Designing a nanobody against the probable GPI-anchored cupredoxin ARB_05732-1

The surface this nanobody covers is a patch of beta strands and neighbouring loops on the probable GPI-anchored cupredoxin ARB_05732-1. It presents a mix of nonpolar, polar and acidic side chains. In the starting design, the binder's third complementarity-determining loop (CDR3) pairs with the backbone of one strand, while CDR1 and CDR2 lie alongside.

Target sequence: MVNMNILTTVALAGLAAAKTVEVVVAENGGLTFTPNQIKADVNDIVHFKLAKSGHDISSGPFDMPCKPSDNSLYSGKLNEGDEFSVNITNTDPIWLYCSVSKHCSKGMVAVINPPSSGNTIEAYKQAAAGAGNGQAPSRVNNGSSGSGTPTSGGAPAATSPNAASSLTFSGAAALVAMGGAWIGLL

Starting nanobody: QVQLQESGGGLVQAGESLRLSCAASGGTFSTYFMGWFRQAPGKEREFVASIEPDGSKTYAMDFVKGRFTISRDNSKNTLYLQMNSLKPEDTAVYYCAAAGGFVVVRREEFYDYWGQGTQVTVSS

In silico complex, binder last:
């Protein structure tokens, strides 16, 4: 048989439709992600729906539970019924926690694409137990800080090199230096 | 990274239709959550509708359901808003917006890239 059949099989795998994977946050008012181990392929959407207010979805390093990294995924504070969607661009593990109060240390954690060995959700949860209060990421992950301003009237900060559109200043102090008070424009 | 340009706005009478387009350049359009926001004079900018990267799921505010339809054509890097049965209260500047990675769909702070806006004016 010629090698062409192998290439055809690979091409057919690329035609699989993207899926939405549903995760319930605070199901029945619990400090939980349900499920707390989520498998998602590239181009899948992981879709989080809050069953009860008073939670967030934050990501952080496995070895520093309940704390964010510089590039953390962060939903911000959510209300009941809010929906948070994540587009999966690679299958590296994403370690999740709720940053509110002691929720993370009480076991409110999850993982997208757990590794087959080594770092486990059980180990993450156990390490989180000693962490005390969770720490929220400093801002939502909005891409380049130099792009547009998300605020009133769509007007960018005056004379900014990146001021072609309204946005990019967020709550982070570092962004203020380039275009003034973008955060305050709302 | 991605640049957005709206078109298709204008002056119409109540009950008429318009179709807004948003052309994207730079970046990889098919990976972005896309949305439409609007700002009426003297009001805060508000969410209208959004669509997931592959077009499989859409969101819209109740005040436009049944009248406005969001769609995308990833082969043309273009987002659309079909606006039917327009009312004077739909008068606003309409903005196209893009979010990478993740989004709370109704919250503008998740959208990193914005167009300049296009004016829609609906006369009574």
């Amino acid at each position: 048989m010629v090698n062409m059949n192998i290439l055809t099989t690979v091409a057919l795998a690329g035609l699989a439709a993207a899926k939405t994977v549903e995760v319930v946050v605070a199901e029945n008012g619990g400090l939980t992600f349900t499920p707390n181990q989520i498998k998602a392929d590239v181009n899948d959407i992981v879709h989080f729906k809050l069953a009860k207010s008073g939670h967030d979805i934050s990501s952080g390093p496995f070895d520093m539970p309940c704390k964010p990294s510089d590039n953390s995924l962060y939903s911000g504070k959510l209300n009941e019924g809010d929906e948070f969607s994540v587009n999966i661009t690679n299958t590296d593990p994403i370690w999740l926690y709720c940053s509110v109060s002691k929720h993370c240390s009480k076991g409110m954690v999850a993982v997208i694409n757990p590794p087959s060995s080594g770092n486990t959700i059980e180990a993450y949860k156990q390490a989180a137990a000693g962490a005390g209060n969770g720490q929220a990421p400093s801002r939502v992950n909005n891409g380049s800080s130099g792009s547009g301003t998300p605020t009133s009237g769509g007007a960018p900060a005056a004379t900014s090199p990146n001021a072609a559109s309204s946005l990019t200043f967020s709550g982070a102090a570092a962004l203020v230096a380039m275009g003034g008070a973008w955060i305050g424009l709302l | 990274q991605v640049q957005l340009q709206e078109s298709g706005g204008g002056l119409v009478q109540a009950g008429e239709s318009l179709r807004l387009s948003c052309a994207a350049s730079g970046g990889t359009f098919s990976t972005y959550f896309m949305g439409w926001f609007r700002q009426a004079p003297g009001k805060e900018r508000e969410f209208v509708a959004s669509i997931e990267p592959d077009g499989s799921k859409t969101y819209a505010m109740d005040f436009v359901k049944g009248r406005f339809t969001i769609s995308r054509d990833n082969s043309k890097n273009t987002l659309y808003l079909q606006m039917n049965s327009l009312k004077p209260e739909d008068t606003a500047v309409y903005y196209c917006a893009a979010a990478g990675g993740f989004v709370v769909v109704r919250r503008e702070e998740f959208y990193d890239y914005w167009g300049q806006g296009t004016q829609v004016t609906v006369s009574s």

All structures and effects described here are computed, not measured, with each effect resting on how a predicted interface is rated. Residues are numbered sequentially along each chain, without an antibody numbering scheme. Each mutant is made from the running best and compared with it.

1. What do D54G and K57R do together in CDR2? Binder Asp54 only grazes target Ala18, while binder Lys57 forms a salt bridge with target Glu83.

Result: Predicted binding is improved, and both mutations are carried forward. Gly54 has no stable contact, but Arg57 pairs with target Glu22 and rests against target His47. The binder shifts, and its Val105 and Arg106 take up target Glu83. Engaging both acidic residues may explain the gain, although neither mutation can be credited alone.

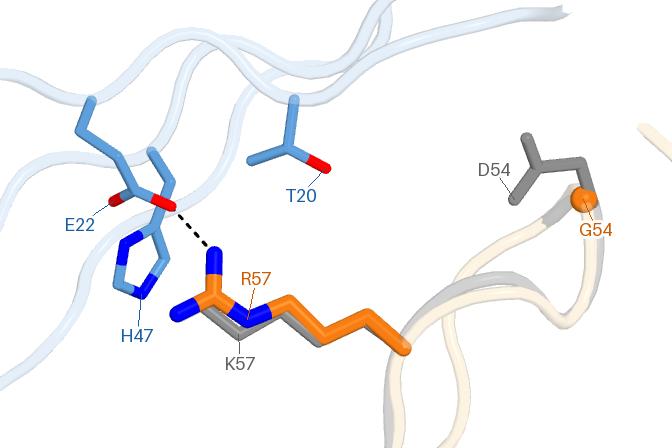
K57R and D54G near target Thr20, Glu22 and His47, with the old binder laid onto the new pose, old side chains in gray, new ones in orange and target residues in blue. These views use one predicted model apiece and draw its polar contacts as dashes; some don't hold up in repeat predictions, and the text doesn't count them.

2. How does Y113L in CDR3 fare? Binder Tyr113 makes no consistent contact with the target.

Result: Predicted binding is unchanged, so the running best keeps tyrosine. Leu113 is no more engaged, which probably explains the tolerance. As the binder moves, its Phe102 reaches target Val140 and its Val105 lets go of target Glu83.

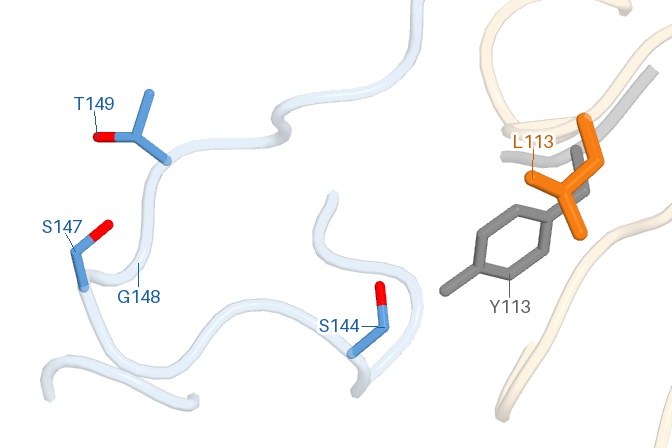
Y113L with target Ser144, Ser147, Gly148 and Thr149.

3. What happens with E52Y in CDR2? Binder Glu52 lies against target Ile45.

Result: The mutation is predicted to strengthen binding and joins the running best. Tyr52 keeps the Ile45 contact and also touches and hydrogen-bonds to target Ser85. An aromatic ring plausibly suits the nonpolar isoleucine better than a carboxylate does, while still offering a polar tip. The binder also resettles, gaining a hydrogen bond from its Tyr59 to target Glu83 and trading some CDR3 contacts for others.

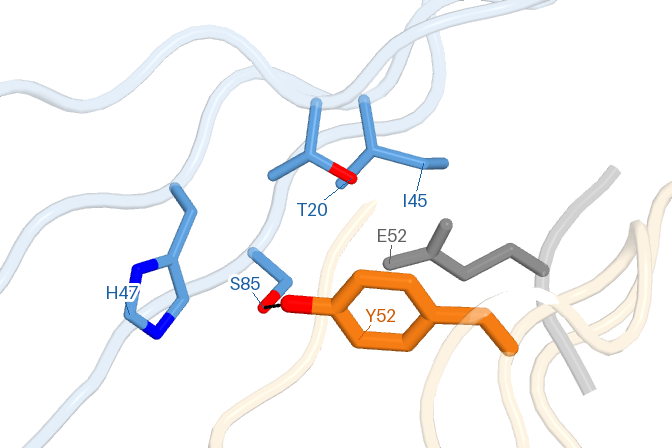
E52Y with target Thr20, Ile45, His47 and Ser85.

4. What is the effect of F102L in CDR3? Binder Phe102 sits among target Leu73, Phe84, Val86 and Val140.

Result: Predicted affinity is much lower, and Phe102 stays. Leu102 still reaches the first three but exchanges target Val140 for Asn142, and binder Phe33 loses target Val86. A smaller, branched side chain probably cannot fill this nonpolar site as a flat ring does.

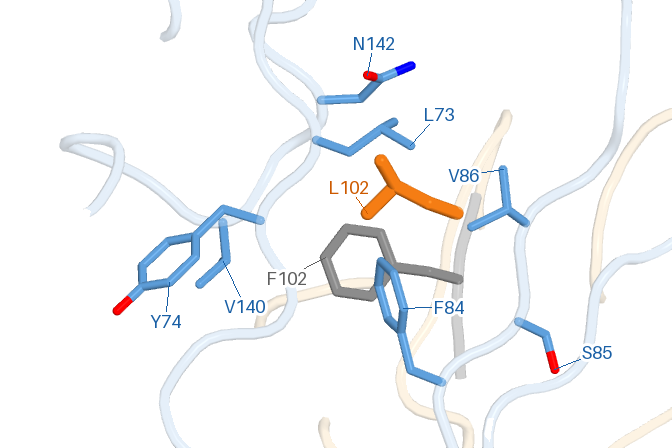
F102L with target Leu73, Phe84, Val86, Val140 and Asn142.

5. What does G54N do in CDR2? Binder Gly54 has no lasting contact with the target.

Result: Predicted affinity is higher, making this mutant the running best. Asn54 hydrogen-bonds to the backbone of target Asn43, and in the adjusted pose binder Asp112 bonds to target Asn141. The amide may help because it can donate a hydrogen bond, something neither glycine nor the original aspartate offers from a side chain.

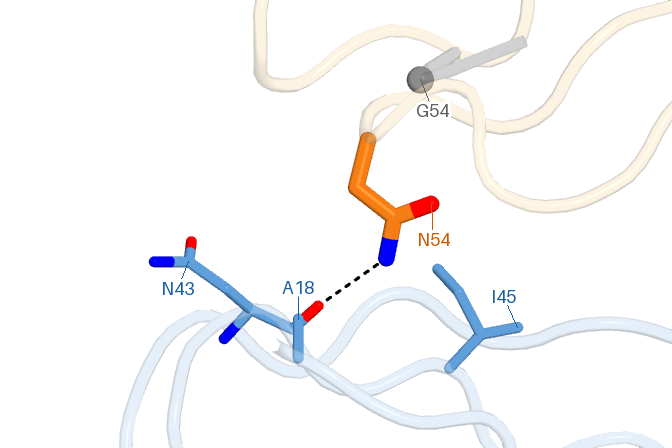
G54N with target Ala18, Asn43 and Ile45.

6. How does P53V in CDR2 fare? Binder Pro53 touches target Ile45 and Asn87.

Result: The mutation is predicted to weaken binding and is dropped. Val53 keeps only the Asn87 contact. Hydrogen bonds also disappear between binder Thr31 and target Asn87, and between binder Asn54 and target Asn43. Proline restricts the backbone, so it may hold the loop in a shape that positions its neighbours.

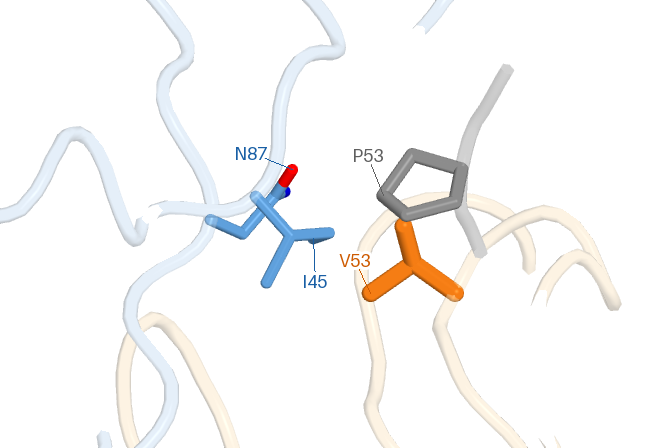
P53V with target Ile45 and Asn87.

7. What happens with F33L in CDR1? Binder Phe33 spans target Ile45, Ser85, Val86 and Asn87.

Result: F33L is predicted to be severely damaging, and phenylalanine is retained. The mutant cannot be placed reliably on the target, so its contacts are unknown. The broad ring may be needed to cover these strand residues together.

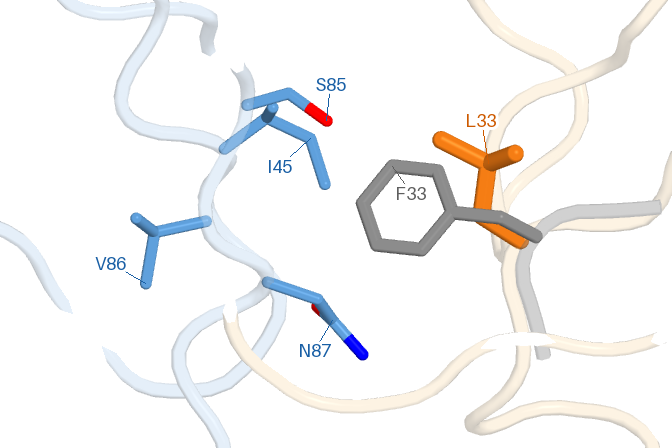
F33L with target Ile45, Ser85, Val86 and Asn87.

8. What is the effect of F102W? In CDR3, binder Phe102 contacts target Leu73, Phe84, Val86 and Val140.

Result: Tryptophan is predicted to be tolerated, with no clear gain, so the running best stands. Trp102 keeps the first three contacts, adds target Ser72 and Asn142, and hydrogen-bonds to the backbone of target Tyr74 and Val140. The site seems to accept a larger ring, but extra contacts need not raise predicted affinity.

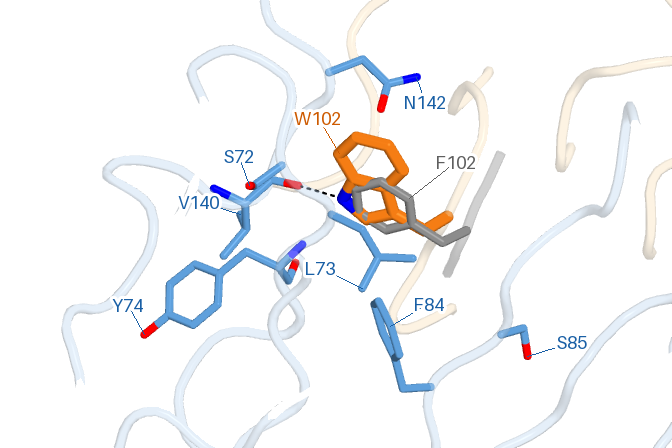
F102W with target Ser72, Leu73, Tyr74, Phe84, Val140 and Asn142.

9. What does Y52K do in CDR2? Binder Tyr52 lies against target Ile45 and Ser85, hydrogen-bonding to the serine.

Result: Predicted binding is greatly reduced, and Tyr52 stays. No dependable bound arrangement emerges from which to read contacts. A likely cost is replacing the ring with a flexible, charged chain beside a nonpolar residue, which would also fit tyrosine's advantage over glutamate.

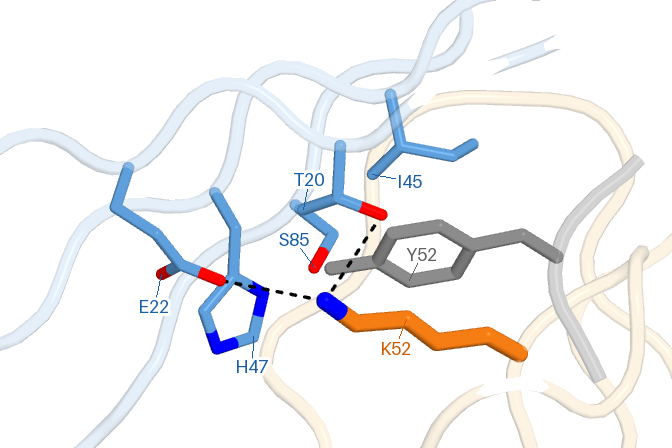
Y52K with target Glu22, Ile45, His47 and Ser85.

10. How does F102N fare? Binder Phe102 projects from CDR3 toward target Leu73, Phe84, Val86 and Val140, touching each.

Result: Predicted affinity is lower, and the mutation is not kept. Asn102 loses target Val140 but retains the others. Elsewhere, binder Phe110 gains target Phe84 and binder Tyr59 stops leaning on target Glu83. Loss of the ring is again the probable cause, though the contacts do not explain why polar asparagine costs less than leucine.

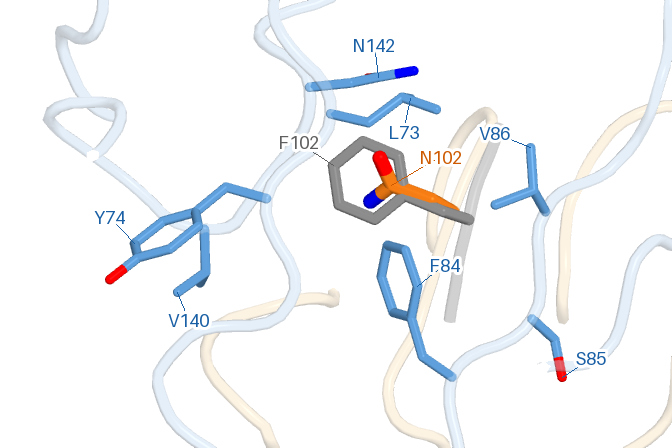
F102N with target Leu73, Phe84, Val86 and Val140.

11. What happens when Y52H in CDR2 is combined with F102Y in CDR3? Binder Tyr52 engages target Ile45 and Ser85, while binder Phe102 meets target Leu73, Phe84, Val86 and Val140.

Result: The pair is predicted to weaken binding, and neither is adopted. His52 keeps the Ile45 contact and the Ser85 hydrogen bond but no longer fits closely against the serine. Tyr102 trades target Val140 for Asn141, Asn142 and Gly143, bonding to the Asn141 backbone. In the shifted binder, Val104 and Val105 regain contacts, while Arg57, Tyr59 and Glu109 lose some. Looser CDR2 packing may be responsible, but this mutant alone cannot separate the mutations.

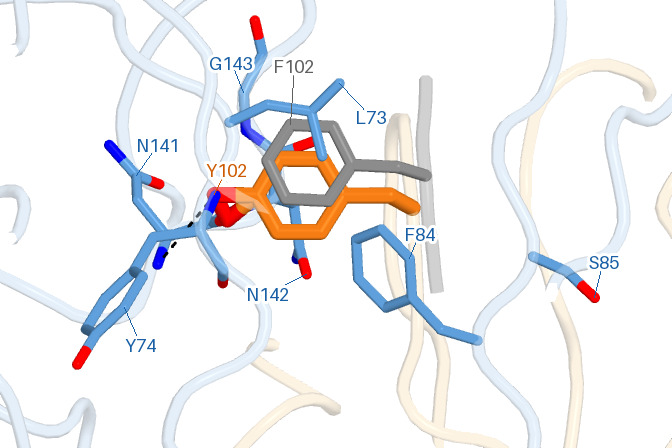
F102Y in the double mutant, with target Leu73, Phe84, Asn141, Asn142 and Gly143.

12. What is the effect of D112N in CDR3? Binder Asp112 touches target Asn141 and hydrogen-bonds to it.

Result: Predicted affinity is about the same, and Asp112 remains. Asn112 still touches that residue but loses the hydrogen bond, suggesting that neither the bond nor the negative charge contributes much.

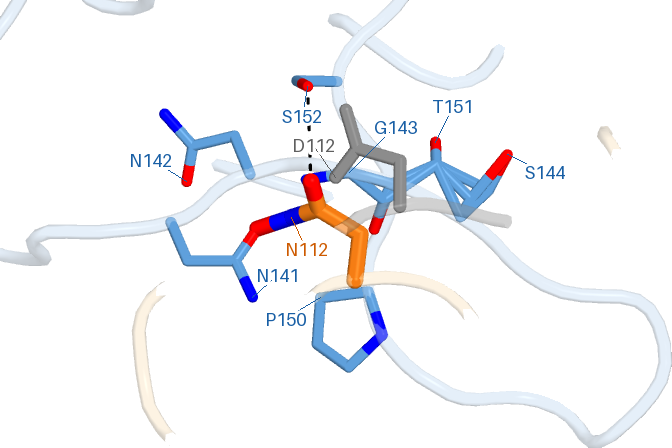
D112N with target Asn141, Asn142, Gly143 and Ser144.

13. What does E108I do in CDR3? Binder Glu108 makes only glancing contact with target Ala158.

Result: Predicted binding is essentially unchanged, and the running best stands. Ile108 finds no regular partner, so its nonpolar surface probably goes unused. A hydrogen bond appears between binder Tyr113 and target Ser144, while the one between binder Asp112 and target Asn141 is lost.

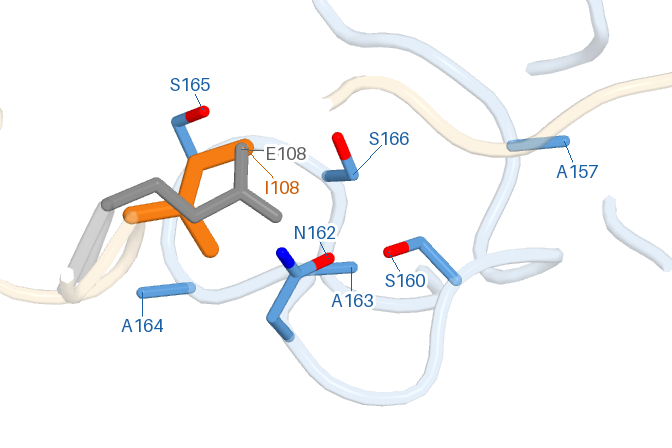
E108I with target Ala157, Ser160 and Asn162 through Ser166.

14. How does F102Y fare by itself? Binder Phe102 in CDR3 rests on target Leu73, Phe84, Val86 and Val140.

Result: The mutation is predicted to be tolerated but brings no advantage, so Phe102 is kept. Tyr102 preserves these contacts and hydrogen-bonds to the backbone of target Ser72 and Asn141. This supports the ring as the important feature, and it points to Y52H as the likely source of the loss in mutant 11.

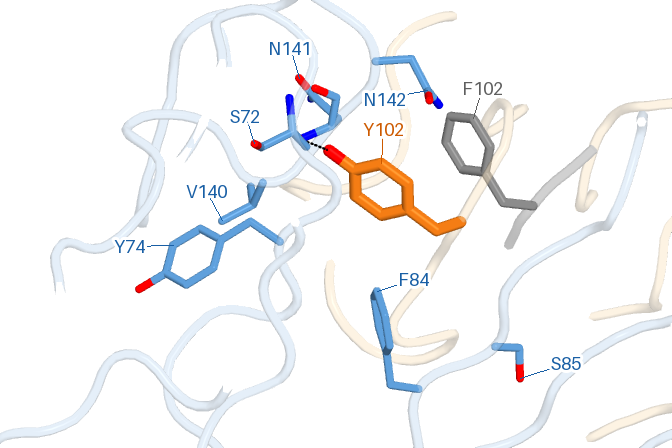
F102Y with target Ser72, Phe84, Val140 and Asn141.

15. What happens with Y52V in CDR2 plus V103I in CDR3? Binder Tyr52 contacts target Ile45 and Ser85, and binder Val103 pairs backbone to backbone with that serine.

Result: Predicted binding is reduced, and both mutations are set aside. Ile103 preserves the backbone bond, whereas Val52 reaches only target Ile45. Binder Arg57 and Tyr59 rearrange around target His47 and Glu83, binder Thr31 loses its bond to target Asn87, and binder Phe102 leaves target Val140. The shorter side chain at position 52 is a plausible cause, but V103I is not tested alone.

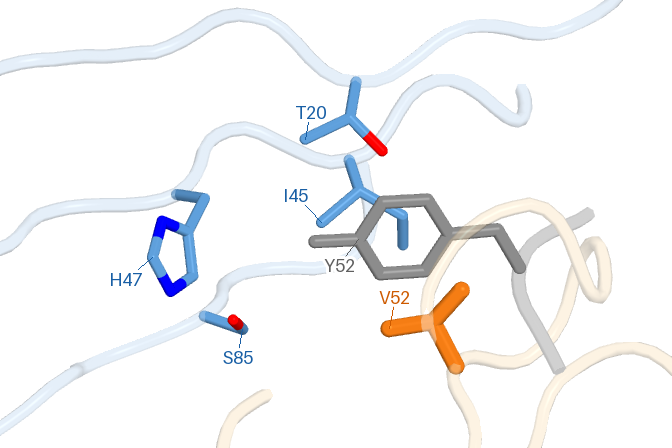
Y52V with target Thr20, Ile45, His47 and Ser85.

16. What do Y52F and R57S do together in CDR2? Binder Tyr52 touches target Ile45 and hydrogen-bonds to target Ser85. Binder Arg57 lies against target Thr20 and forms a salt bridge with target Glu22.

Result: The combination is predicted to be damaging and is not carried forward. Phe52 keeps the packing but lacks the hydroxyl for the hydrogen bond, and Ser57 has no stable partner. Binder Asn54 also loses its bond to target Asn43. These missing polar links probably account for the decline, though each mutation's share is unknown.

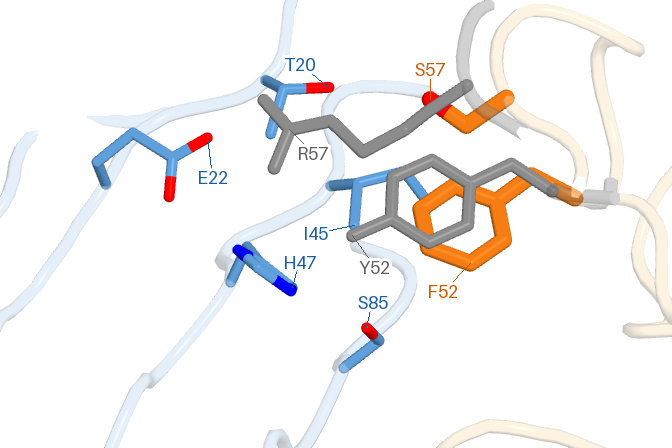
Y52F and R57S with target Thr20, Glu22, Ile45, His47 and Ser85.

17. What is the effect of R57L in CDR2 with R107L in CDR3? Binder Arg57 contacts target Thr20 and Glu22. Binder Arg107 forms a salt bridge with target Asp82 and hydrogen-bonds to the backbone of target Lys77.

Result: Predicted affinity is far lower, so both arginines stay. Neither leucine holds a contact, and binder Asn54 and Asp112 lose their hydrogen bonds as the pose moves. Leucine cannot pair with acidic side chains, so losing both salt bridges is the likely reason, with no way to tell here which matters more.

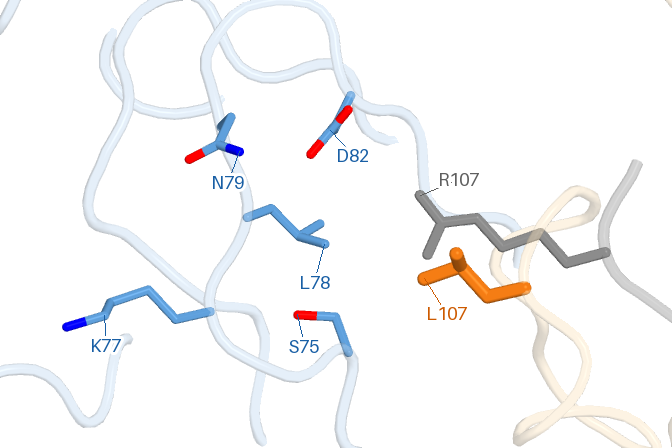
R107L with target Ser75, Lys77, Leu78, Asn79 and Asp82.

The best design overall is mutant 5, whose predicted binding is greatly improved over the start. It carries E52Y, K57R and D54N, the last reached by way of glycine.

Final nanobody: QVQLQESGGGLVQAGESLRLSCAASGGTFSTYFMGWFRQAPGKEREFVASIYPNGSRTYAMDFVKGRFTISRDNSKNTLYLQMNSLKPEDTAVYYCAAAGGFVVVRREEFYDYWGQGTQVTVSS

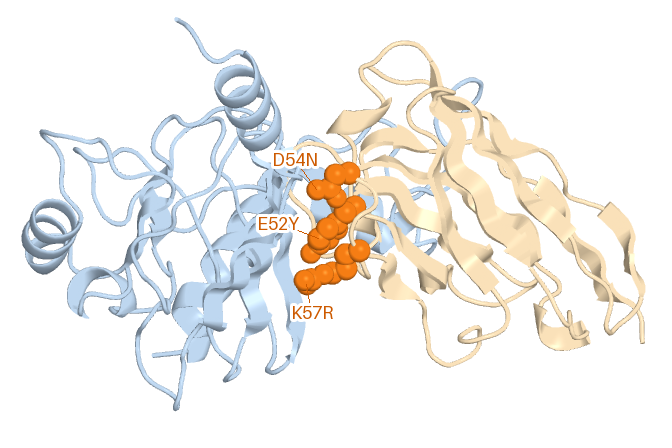
The whole final complex, with the target in pale blue, the binder in pale orange and the side chains from E52Y, D54N and K57R as orange spheres.

What does this target want from a binder? The predictions favor backbone pairing flanked by aromatic rings. Binder Gly101 and Val103 pair with target Asn87 and Ser85. Binder Phe33 and Tyr52 cover target Ile45 and Ser85, with the tyrosine adding a hydrogen bond. Binder position 102 calls for a ring against target Leu73, Phe84 and Val86, and phenylalanine, tyrosine and tryptophan serve about equally.

Around this core, the favored binder keeps Pro53, probably for loop shape, and uses Asn54 to reach the target backbone. Its Arg57 and Arg107 meet target Glu22 and Asp82, although the evidence for these charges comes only from double mutants. Binder positions 108, 112 and 113 each accept the one substitution tried, without benefit.

The predictions argue against nonaromatic replacements at binder positions 33 and 102, charged or smaller side chains at 52, loss of the proline at 53, and removal of both arginines. They also caution against judging a mutant by added contacts alone, since new hydrogen bonds can leave predicted affinity where it was.